# Side-chain recognition between an antibody Fv and a YlxP-like protein

The target is a YlxP-like protein from Nitrospinota: MKVGCCAIKLFLHGNESLKGKRKIIRAIKDRVKNKFNISISEVGDQDVHQSIHLGIAAVSGDGPYVEGLMQQVVNFIDQMHLAEMTDYQIEVLNLGKG

The starting Fv, numbered sequentially along each chain, with H: and L: marking its heavy and light residues and target residues left unprefixed: VH: QVQLVQSGAEVKKPGSSVKVSCKASGYTSGYAYYSWVRQAPGQGLEWIGGILLSFDRPNYNAKFQGRVTITVDKSTTTAYMELSSLRSEDTAVYFCAREDWSTDLFGMDVWGQGTTVTVSS VL: DIQMTQSPSSLSASVGDRVTITCKASQSIINYLAWYQQKPGKAPKFLIYAADSLESGVPDRFSGSGSGTDFTLTISSLQPEDFATYFCQQNLNAPETFGQGTKLEIK

In silico complex, binder last:
């Protein structure tokens, strides 16, 4: 079993509230889930007004497929222009061999 | 209490360019999104694109990609929309509108008065 | 692109009438729907966000409902100042798109 994982960091230039941040996170999650069959969650920086840290995961039997899917989600989020993407990291894990 | 004041009407020839300004007055939040929307005579509203005040990466409707440039001057809180290679079908009222992304709503809650652009030979 | 289709394109009504305008999205927009009112020669005015939430200062005779693809704007008792053109807008995905408008005229 292959698990595609991605961590994404976003920066909200000029955001002054956690409420505004939560609205942007909800919009990103809603748009991603509407287009892709993946798991997405905020995984850090919950109390930081200008920083968003997202985690994304999907499973497949095909490693190249799930890696490509992670890259498509990254590109989709970056092209929304809702926030500046400052970093992302994709990793494919092989589970089920012990 | 935010007001958007746009530049005055323009008459242009086909093939030329127009640049419309939109100045925000009053207090603005740091996370405001400025959209450009046009309305041709007898037609509905068409989104052209937009830009965050604090982030220099505009979004464009693909219909206008390559002909439109949206910018913002943070020091004057003024948004600009430049449309090039003008055609007669670009004759419209051009509106700027703001969304306050620091709140829990999405919507264009403040609109400029509109700028009439007429493209004729 | 997400297409927004309004019905009817125009309608005539009398003061005091209940008026209903519908808006359909070509795919689910969840509740990312806004309604605007536009009078001749004026910019649009923001009425409703998130499909059913009234903007501050909007009279409570206006209401919105729906989710997914089908949405409704209702004016419970039409007033003289309500004769205008009404637009829905999806703001889930770029390009943001508007319905073609519904012109509400006095009968």
């Amino acid at each position: 079993m292959k698990v595609g994982c991605c961590a994404i960091k976003l920066f909200l230039h000029g955001n002054e509230s956690l409420k505004g941040k939560r609205k942007i996170i909800r919009a990103i999650k809603d748009r991603v889930k509407n287009k892709f069959n993946i798991s997405i969650s905020e995984v850090g920086d919950q109390d930081v007004h200008q920083s968003i840290h997202l985690g994304i995961a999907a499973v497949s039997g095909d490693g190249p497929y799930v890696e490509g899917l992670m890259q498509q989600v990254v590109n989709f989020i970056d092209q929304m222009h809702l926030a500046e993407m400052t970093d992302y990291q994709i990793e494919v894990l092989n589970l089920g061999k012990g | 209490q935010v007001q958007l004041v746009q530049s005055g009407a323009e008459v242009k020839k086909p093939g030329s360019s127009v640049k419309v300004s939109c100045k925000a007055s009053g207090y603005t939040s740091g996370y405001a999104y400025y959209s450009w929307v046009r309305q041709a005579p007898g037609q509905g509203l068409e989104w052209i694109g937009g830009i965050l005040l604090s982030f220099d990466r505009p979004n464009y409707n693909a219909k206008f990609q390559g002909r439109v440039t949206i910018t913002v001057d943070k020091s004057t809180t003024t948004a600009y929309m430049e449309l090039s290679s003008l055609r007669s079908e670009d004759t419209a009222v051009y509106f700027c509108a703001r969304e306050d992304w620091s709140t829990d709503l999405f919507g264009m809650d403040v609109w400029g008065q509109g700028t009439t652009v007429t493209v004729s030979s | 692109d997400i297409q927004m289709t309004q019905s009817p394109s125009s309608l005539s009504a009398s003061v005091g009438d209940r008026v209903t305008i519908t808006c359909k999205a070509s795919q689910s927009i969840i509740n990312y729907l806004a309604w605007y009112q536009q009078k001749p020669g004026k910019a649009p005015k923001f009425l409703i966000y998130a499909a059913d939430s009234l903007e501050s200062g909007v009279p409570d005779r206006f209401s919105g409902s729906g989710s997914g693809t089908d949405f409704t704007l209702t004016i419970s008792s039409l007033q003289p100042e309500d004769f205008a053109t009404y637009f829905c807008q999806q703001n889930l995905n770029a390009p943001e798109t508007f319905g073609q408008g519904t012109k509400l005229e006095i009968k």

All structures and effects on binding described here are computational predictions, not measurements.

## 1. H:F55N and H:W101Q

The double mutant H:F55N/H:W101Q ranks far lower than the starting Fv, which remains the working design. H:F55 in CDR-H2 lies against target A83 and E84, while H:W101 in CDR-H3 rests on the aliphatic pair I24 and L82. With small polar amides replacing both rings, no reliable complex is predicted. Lost hydrophobic packing is the likely cause, although the two mutations cannot be weighed separately here.

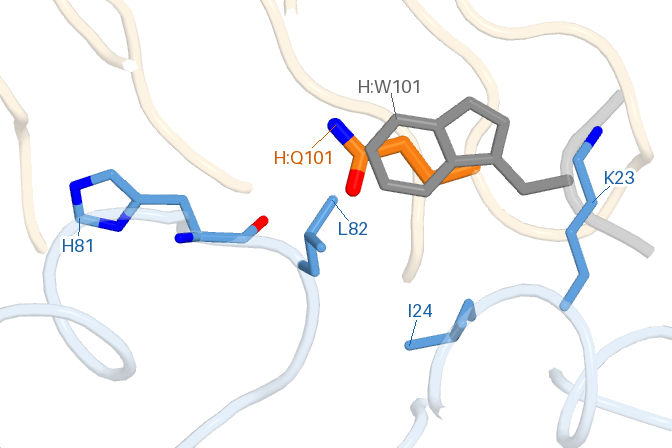
H:W101Q beside target K23, I24, H81 and L82, with the old side chain gray, the new one orange and target residues blue. These views use one predicted model apiece and draw its polar contacts as dashes; the text counts only contacts that most of the models share.

## 2. H:S102R and L:L92V

Combining H:S102R with L:L92V gives a much lower rank, and neither is kept. In the working design, H:S102 in CDR-H3 and L:L92 in CDR-L3 make backbone hydrogen bonds to target S17 and R31, respectively, and the leucine also leans on R31. The mutant cannot be placed on the target with confidence. Either the long, charged arginine or the shorter valine could be responsible.

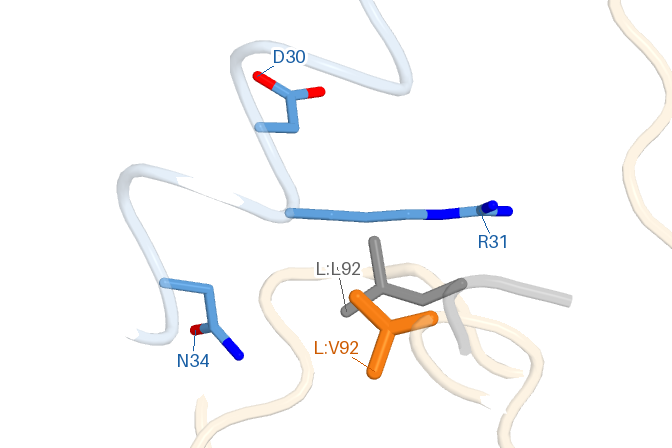
L:L92V with target D30, R31 and N34.

## 3. L:I30L

L:I30L leaves the rank about the same, so isoleucine stays. Either isomer at this CDR-L1 position touches D30 on a target helix. The contact seems indifferent to where the side chain branches.

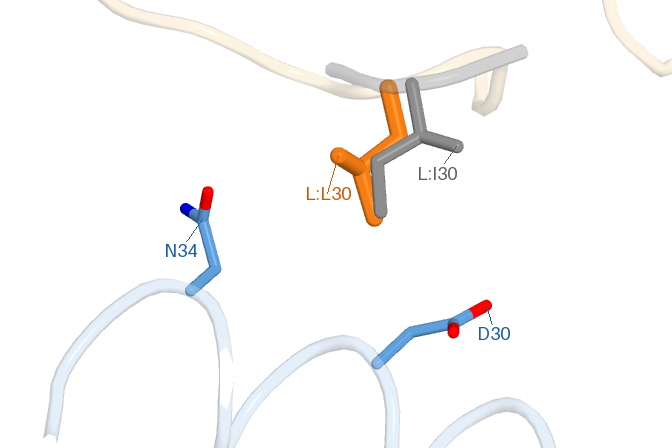
L:I30L near target D30 and N34.

## 4. H:S54L and H:F55Y

With H:S54L and H:F55Y, the Fv ranks higher and becomes the working design. H:L54 keeps the serine's contact with target H13 but gives up its hydrogen bond to that residue's backbone. H:Y55 still meets A83 and E84 and now reaches H13 too. Nearby, the hydrogen bond from H:N59 to H81 disappears. Fuller packing of CDR-H2 around the H13 ring may outweigh the lost bonds, but the credit belongs to the pair.

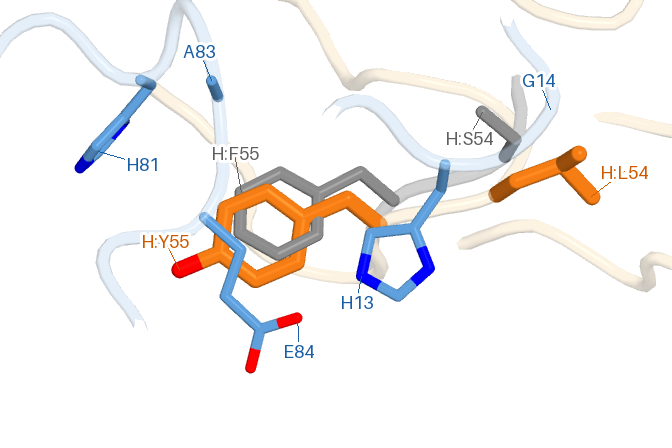
H:S54L and H:F55Y among target H13, G14, H81, A83 and E84.

## 5. H:Y55S and H:D104E

The pair H:Y55S and H:D104E ranks lower and is set aside. Serine maintains none of the tyrosine's contacts with target H13, A83 and E84. In CDR-H3, H:D104 has a salt bridge to K19, whereas glutamate only grazes K19 and K23. An extra methylene can misplace a carboxylate even though the charge is conserved, and either loss could contribute.

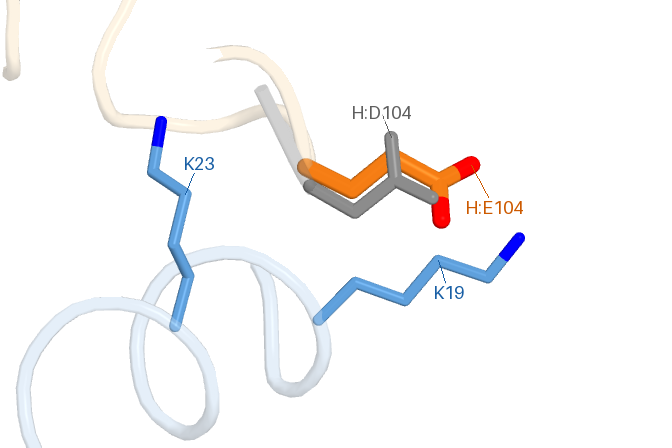
H:D104E with target K19 and K23.

## 6. H:G30L

H:G30L lowers the rank, and glycine is retained. This CDR-H1 glycine just brushes target H13 and G14. Leucine settles against G14, but its neighbor H:Y31 loses contact with L12 and H13, along with its hydrogen bond to the L82 backbone. New contacts from H:Y31 to N15 and G20, and from H:L52 to L82, apparently do not compensate. The added bulk seems to displace a more useful side chain.

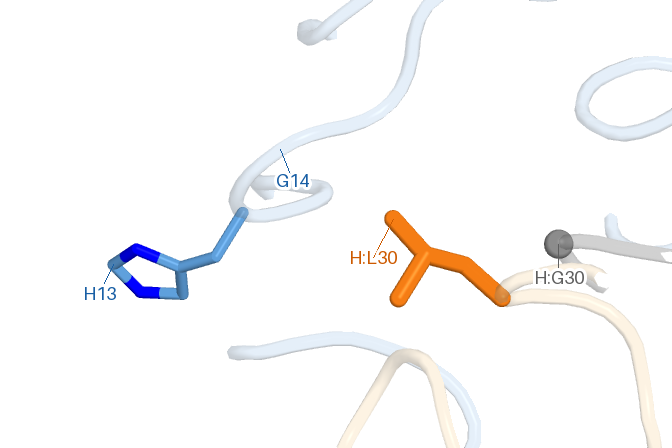
H:G30L near target H13 and G14, with the previous binder superimposed on the new pose.

## 7. L:L92V

On its own, L:L92V ranks far lower and is rejected. Leucine lies against target R31 and bonds to it through the backbone, while the valine mutant has no dependable pose. Shorter and branched next to the main chain, valine may fail to reach the arginine's aliphatic stem. This mutation could be enough to account for mutant 2, though that does not clear H:S102R.

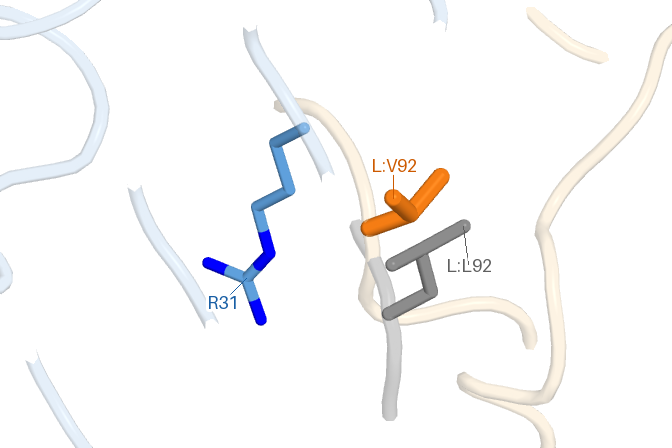
L:L92V beside target R31.

## 8. H:D104W

A far lower rank follows H:D104W, so aspartate stays. The indole leaves target K19 for G20, K23, I24 and L82, and the salt bridge is gone. CDR-H2 gains contacts with H81 and E84, but H:Y31 comes away from L12, N15 and I24. Tryptophan probably intrudes on a surface already served by H:Y31 and H:W101, so its many contacts come at the expense of existing ones.

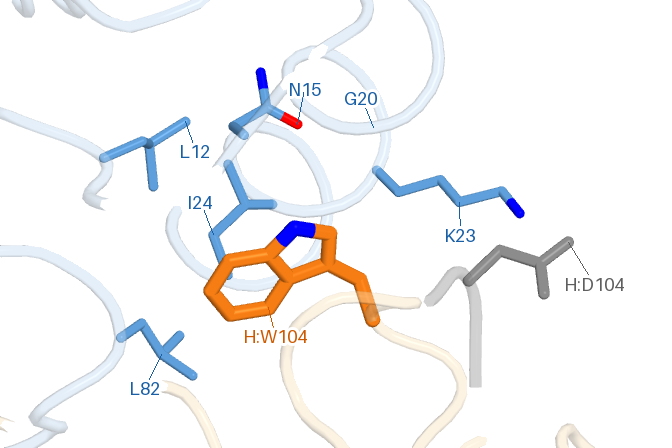
H:D104W among target L12, N15, G20, K23, I24 and L82, with the previous binder overlaid on the new pose.

## 9. H:W101S

The H:W101S mutant ranks much lower and is dropped. Serine has little nonpolar surface to offer target I24 and L82 in place of the indole, and no convincing binding mode emerges. This single mutation agrees with mutant 1 and suggests that the tryptophan is a hydrophobic anchor.

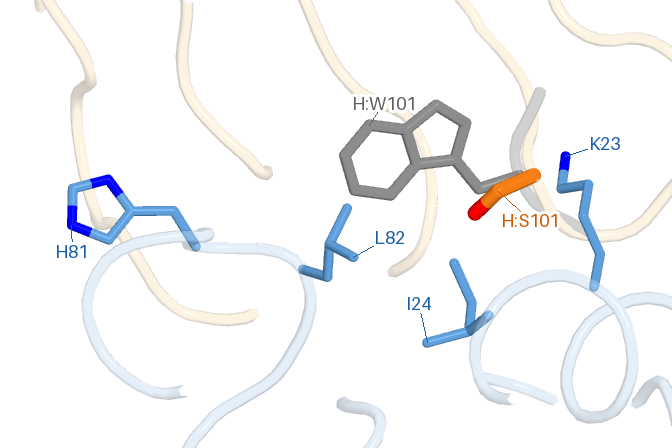
H:W101S placed on the earlier design's pose, with target K23, I24, H81 and L82.

## 10. H:L105F

H:L105F ranks higher and joins the working design. Both residues at this CDR-H3 position make the same backbone hydrogen bond to target K23. Elsewhere, H:R57 now bonds to H81 through its backbone, H:Y55 leaves A83, and H:D100 loses its backbone bond to K23. These contacts do not explain the gain. The ring might help shape the loop, but that is conjecture.

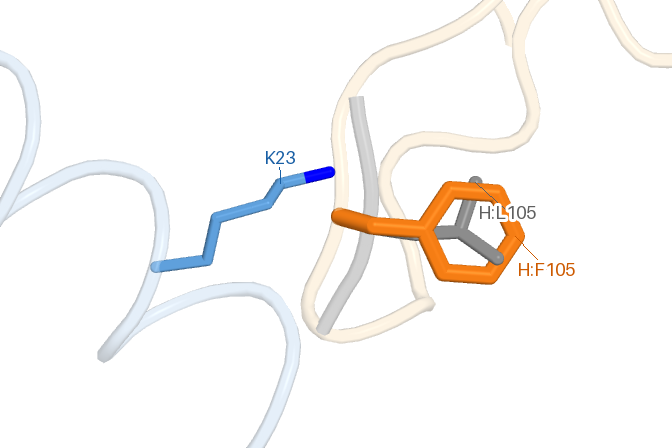
H:L105F with target K23.

## 11. L:L92E

Introducing L:L92E sends the rank far lower, and the working design is unchanged. Glutamate might seem a natural partner for target R31, yet the mutant yields no trustworthy complex. Leucine's packing against R31 presumably depends on nonpolar surface, which a carboxylate, costly to strip of water, replaces poorly.

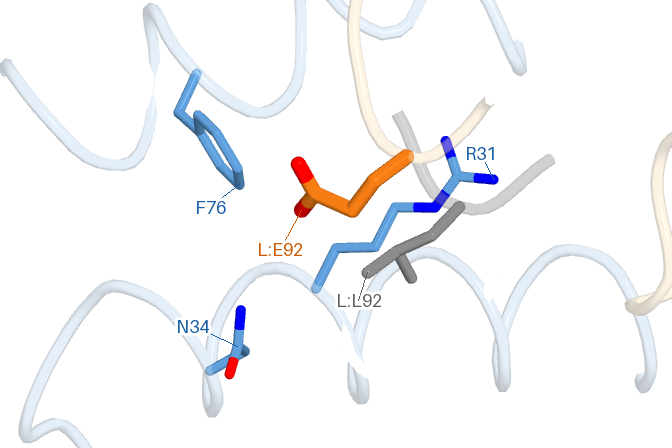
L:L92E near target R31, N34 and F76.

## 12. L:L92F

The L:L92F mutant ranks higher and is carried forward. Phenylalanine preserves both the packing and the backbone hydrogen bond at target R31, and extends the contact to D30 and N34. A broad, flat ring can span neighboring turns of a helix. Taken with valine and glutamate, it suggests that this site rewards nonpolar reach more than complementary charge.

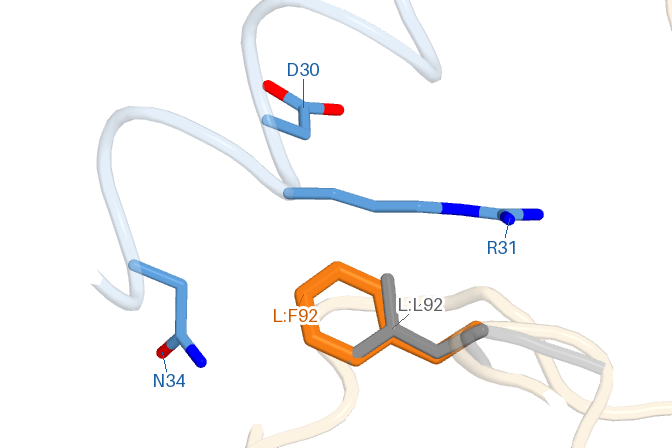
L:L92F alongside target D30, R31 and N34.

## 13. L:N93G

The rank is essentially unchanged by L:N93G, which is not adopted. The CDR-L3 asparagine only skims target R31 and F76, and glycine makes no lasting contact. A main-chain hydrogen bond appears between H:S102 and G20 without evident net benefit. The asparagine side chain seems to contribute little.

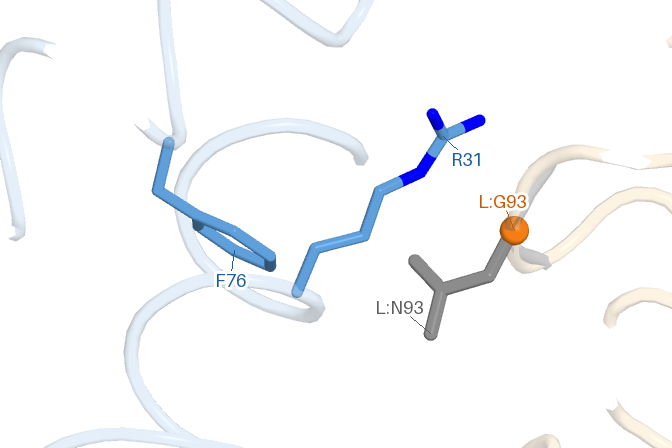
L:N93G near target R31 and F76.

## 14. H:Y31L

H:Y31L ranks lower, so tyrosine remains in CDR-H1. It touches target L12, H13, N15 and I24 and hydrogen-bonds to the L82 backbone. Leucine holds L12 and N15 and adds G20, but loses the rest. H:F106 also parts from I24 and L82, despite gains at H:Y55, H:R57 and H:W101. The tyrosine's ring and hydroxyl appear to bridge segments of the target that leucine cannot span.

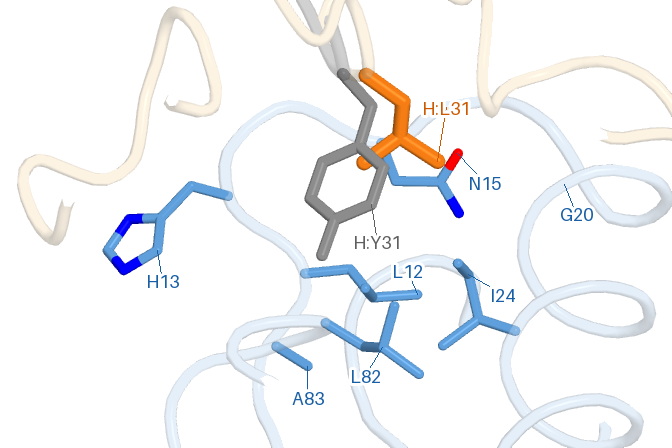
H:Y31L among target L12, H13, N15, G20, I24, L82 and A83.

## 15. L:Y32F

With L:Y32F, the Fv ranks far lower, and the mutation is discarded. The CDR-L1 ring still sits against target A27 and D30, but removing the hydroxyl removes the hydrogen bond to D30. A new main-chain bond between H:S102 and G20 does not make up for it. Because the packing survives, the result points to the hydroxyl as an important partner for the aspartate.

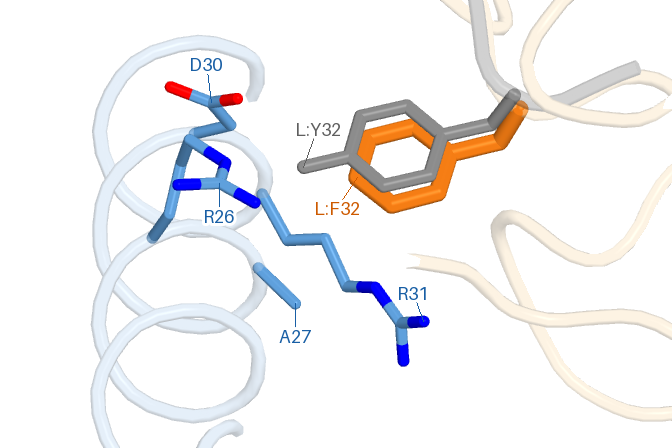
L:Y32F with target R26, A27, D30 and R31.

## 16. H:S102R

Taken alone, H:S102R ranks much lower, and serine is kept. Arginine retains the backbone hydrogen bond to target S17, adds packing there and forms a main-chain bond with G20. H:W101 gains contact with K23, while H:F106 loses L82. These changes do not readily explain so large a drop. One possibility is that positive charge is unwelcome near K19 and K23.

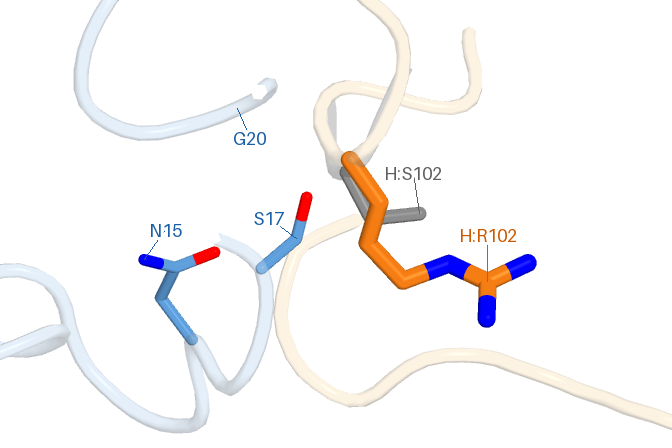
H:S102R near target N15, S17 and G20.

## 17. H:G30L

Repeated in a working design that now carries H:F105 and L:F92, H:G30L ranks far lower and is again left out. Glycine lies at the edge of target H13 and G14, and this time the leucine mutant has no reliable pose. Both results suggest that the loop needs glycine's small size or backbone freedom, with a penalty that depends on the rest of the Fv.

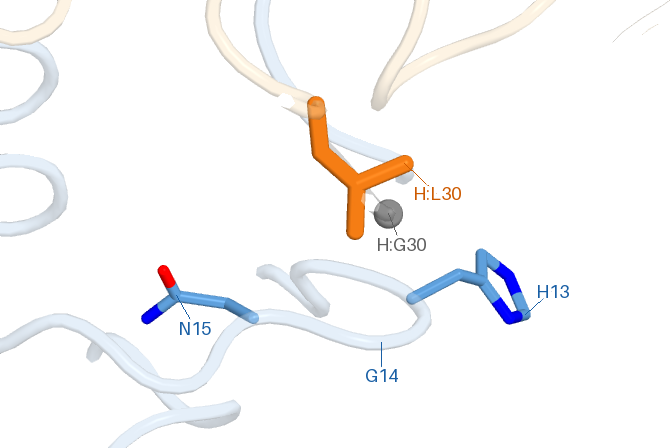
H:G30L beside target H13, G14 and N15.

## 18. H:R57K and L:F92E

Together, H:R57K and L:F92E rank far lower, leaving the working design as it is. H:R57 in CDR-H2 forms a salt bridge with target D78, bonds to its backbone and rests against H81, while L:F92 covers D30, R31 and N34. No credible complex is predicted for the mutant. Given mutant 11, the glutamate could suffice to explain this, so whether lysine can replace H:R57 remains open.

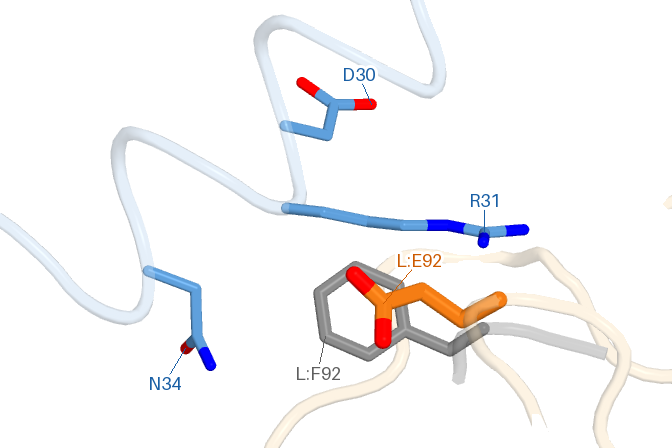
L:F92E placed on the earlier design's pose, with target D30, R31 and N34.

## The final design

The best design overall is mutant 12: VH: QVQLVQSGAEVKKPGSSVKVSCKASGYTSGYAYYSWVRQAPGQGLEWIGGILLLYDRPNYNAKFQGRVTITVDKSTTTAYMELSSLRSEDTAVYFCAREDWSTDFFGMDVWGQGTTVTVSS VL: DIQMTQSPSSLSASVGDRVTITCKASQSIINYLAWYQQKPGKAPKFLIYAADSLESGVPDRFSGSGSGTDFTLTISSLQPEDFATYFCQQNFNAPETFGQGTKLEIK

It carries H:S54L, H:F55Y, H:L105F and L:L92F, ranks far higher than the start and has a confidently predicted interface.

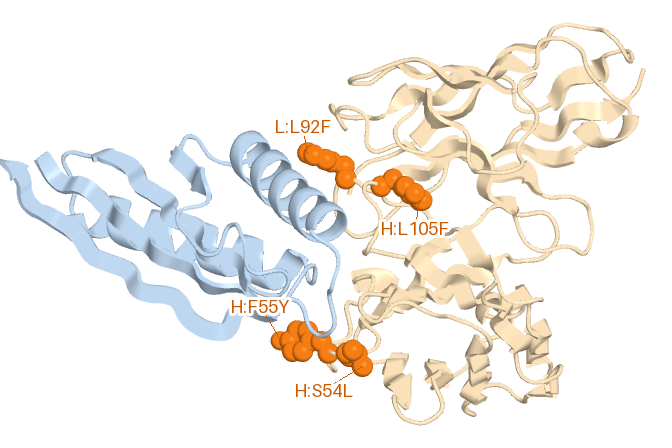
The whole final complex, with the target pale blue, the binder pale orange and side chains that differ from the start as orange spheres.

## What the target wants from a binder

The predictions favor an aromatic cluster over target I24 and L82, supplied by H:Y31, H:W101 and H:F106. Tryptophan is strongly preferred to serine at H:101, and tyrosine to leucine at H:31. The role of H:F106 is inferred from contacts alone. Along the helix from A27 to N34, they favor tyrosine at L:32, with its hydroxyl bonded to D30, and a large nonpolar ring at L:92 against R31.

Around this core, higher-ranked designs pair H:L54 with H:Y55 against target H13 and carry phenylalanine at H:105. They keep aspartate at H:104 beside K19, although the final model shows packing there without the earlier salt bridge. The CDR-H3 backbone bonds to S17 and K23, and H:R57, never varied alone, pairs with D78.

The predictions disfavor valine or glutamate at L:92, leucine in place of H:G30, arginine at H:102 and tryptophan at H:104. L:I30 and L:N93 tolerate the one substitution tried at each. Extra bulk tends to be favored where it extends existing packing, and disfavored where it pulls the central aromatic residues away from their partners.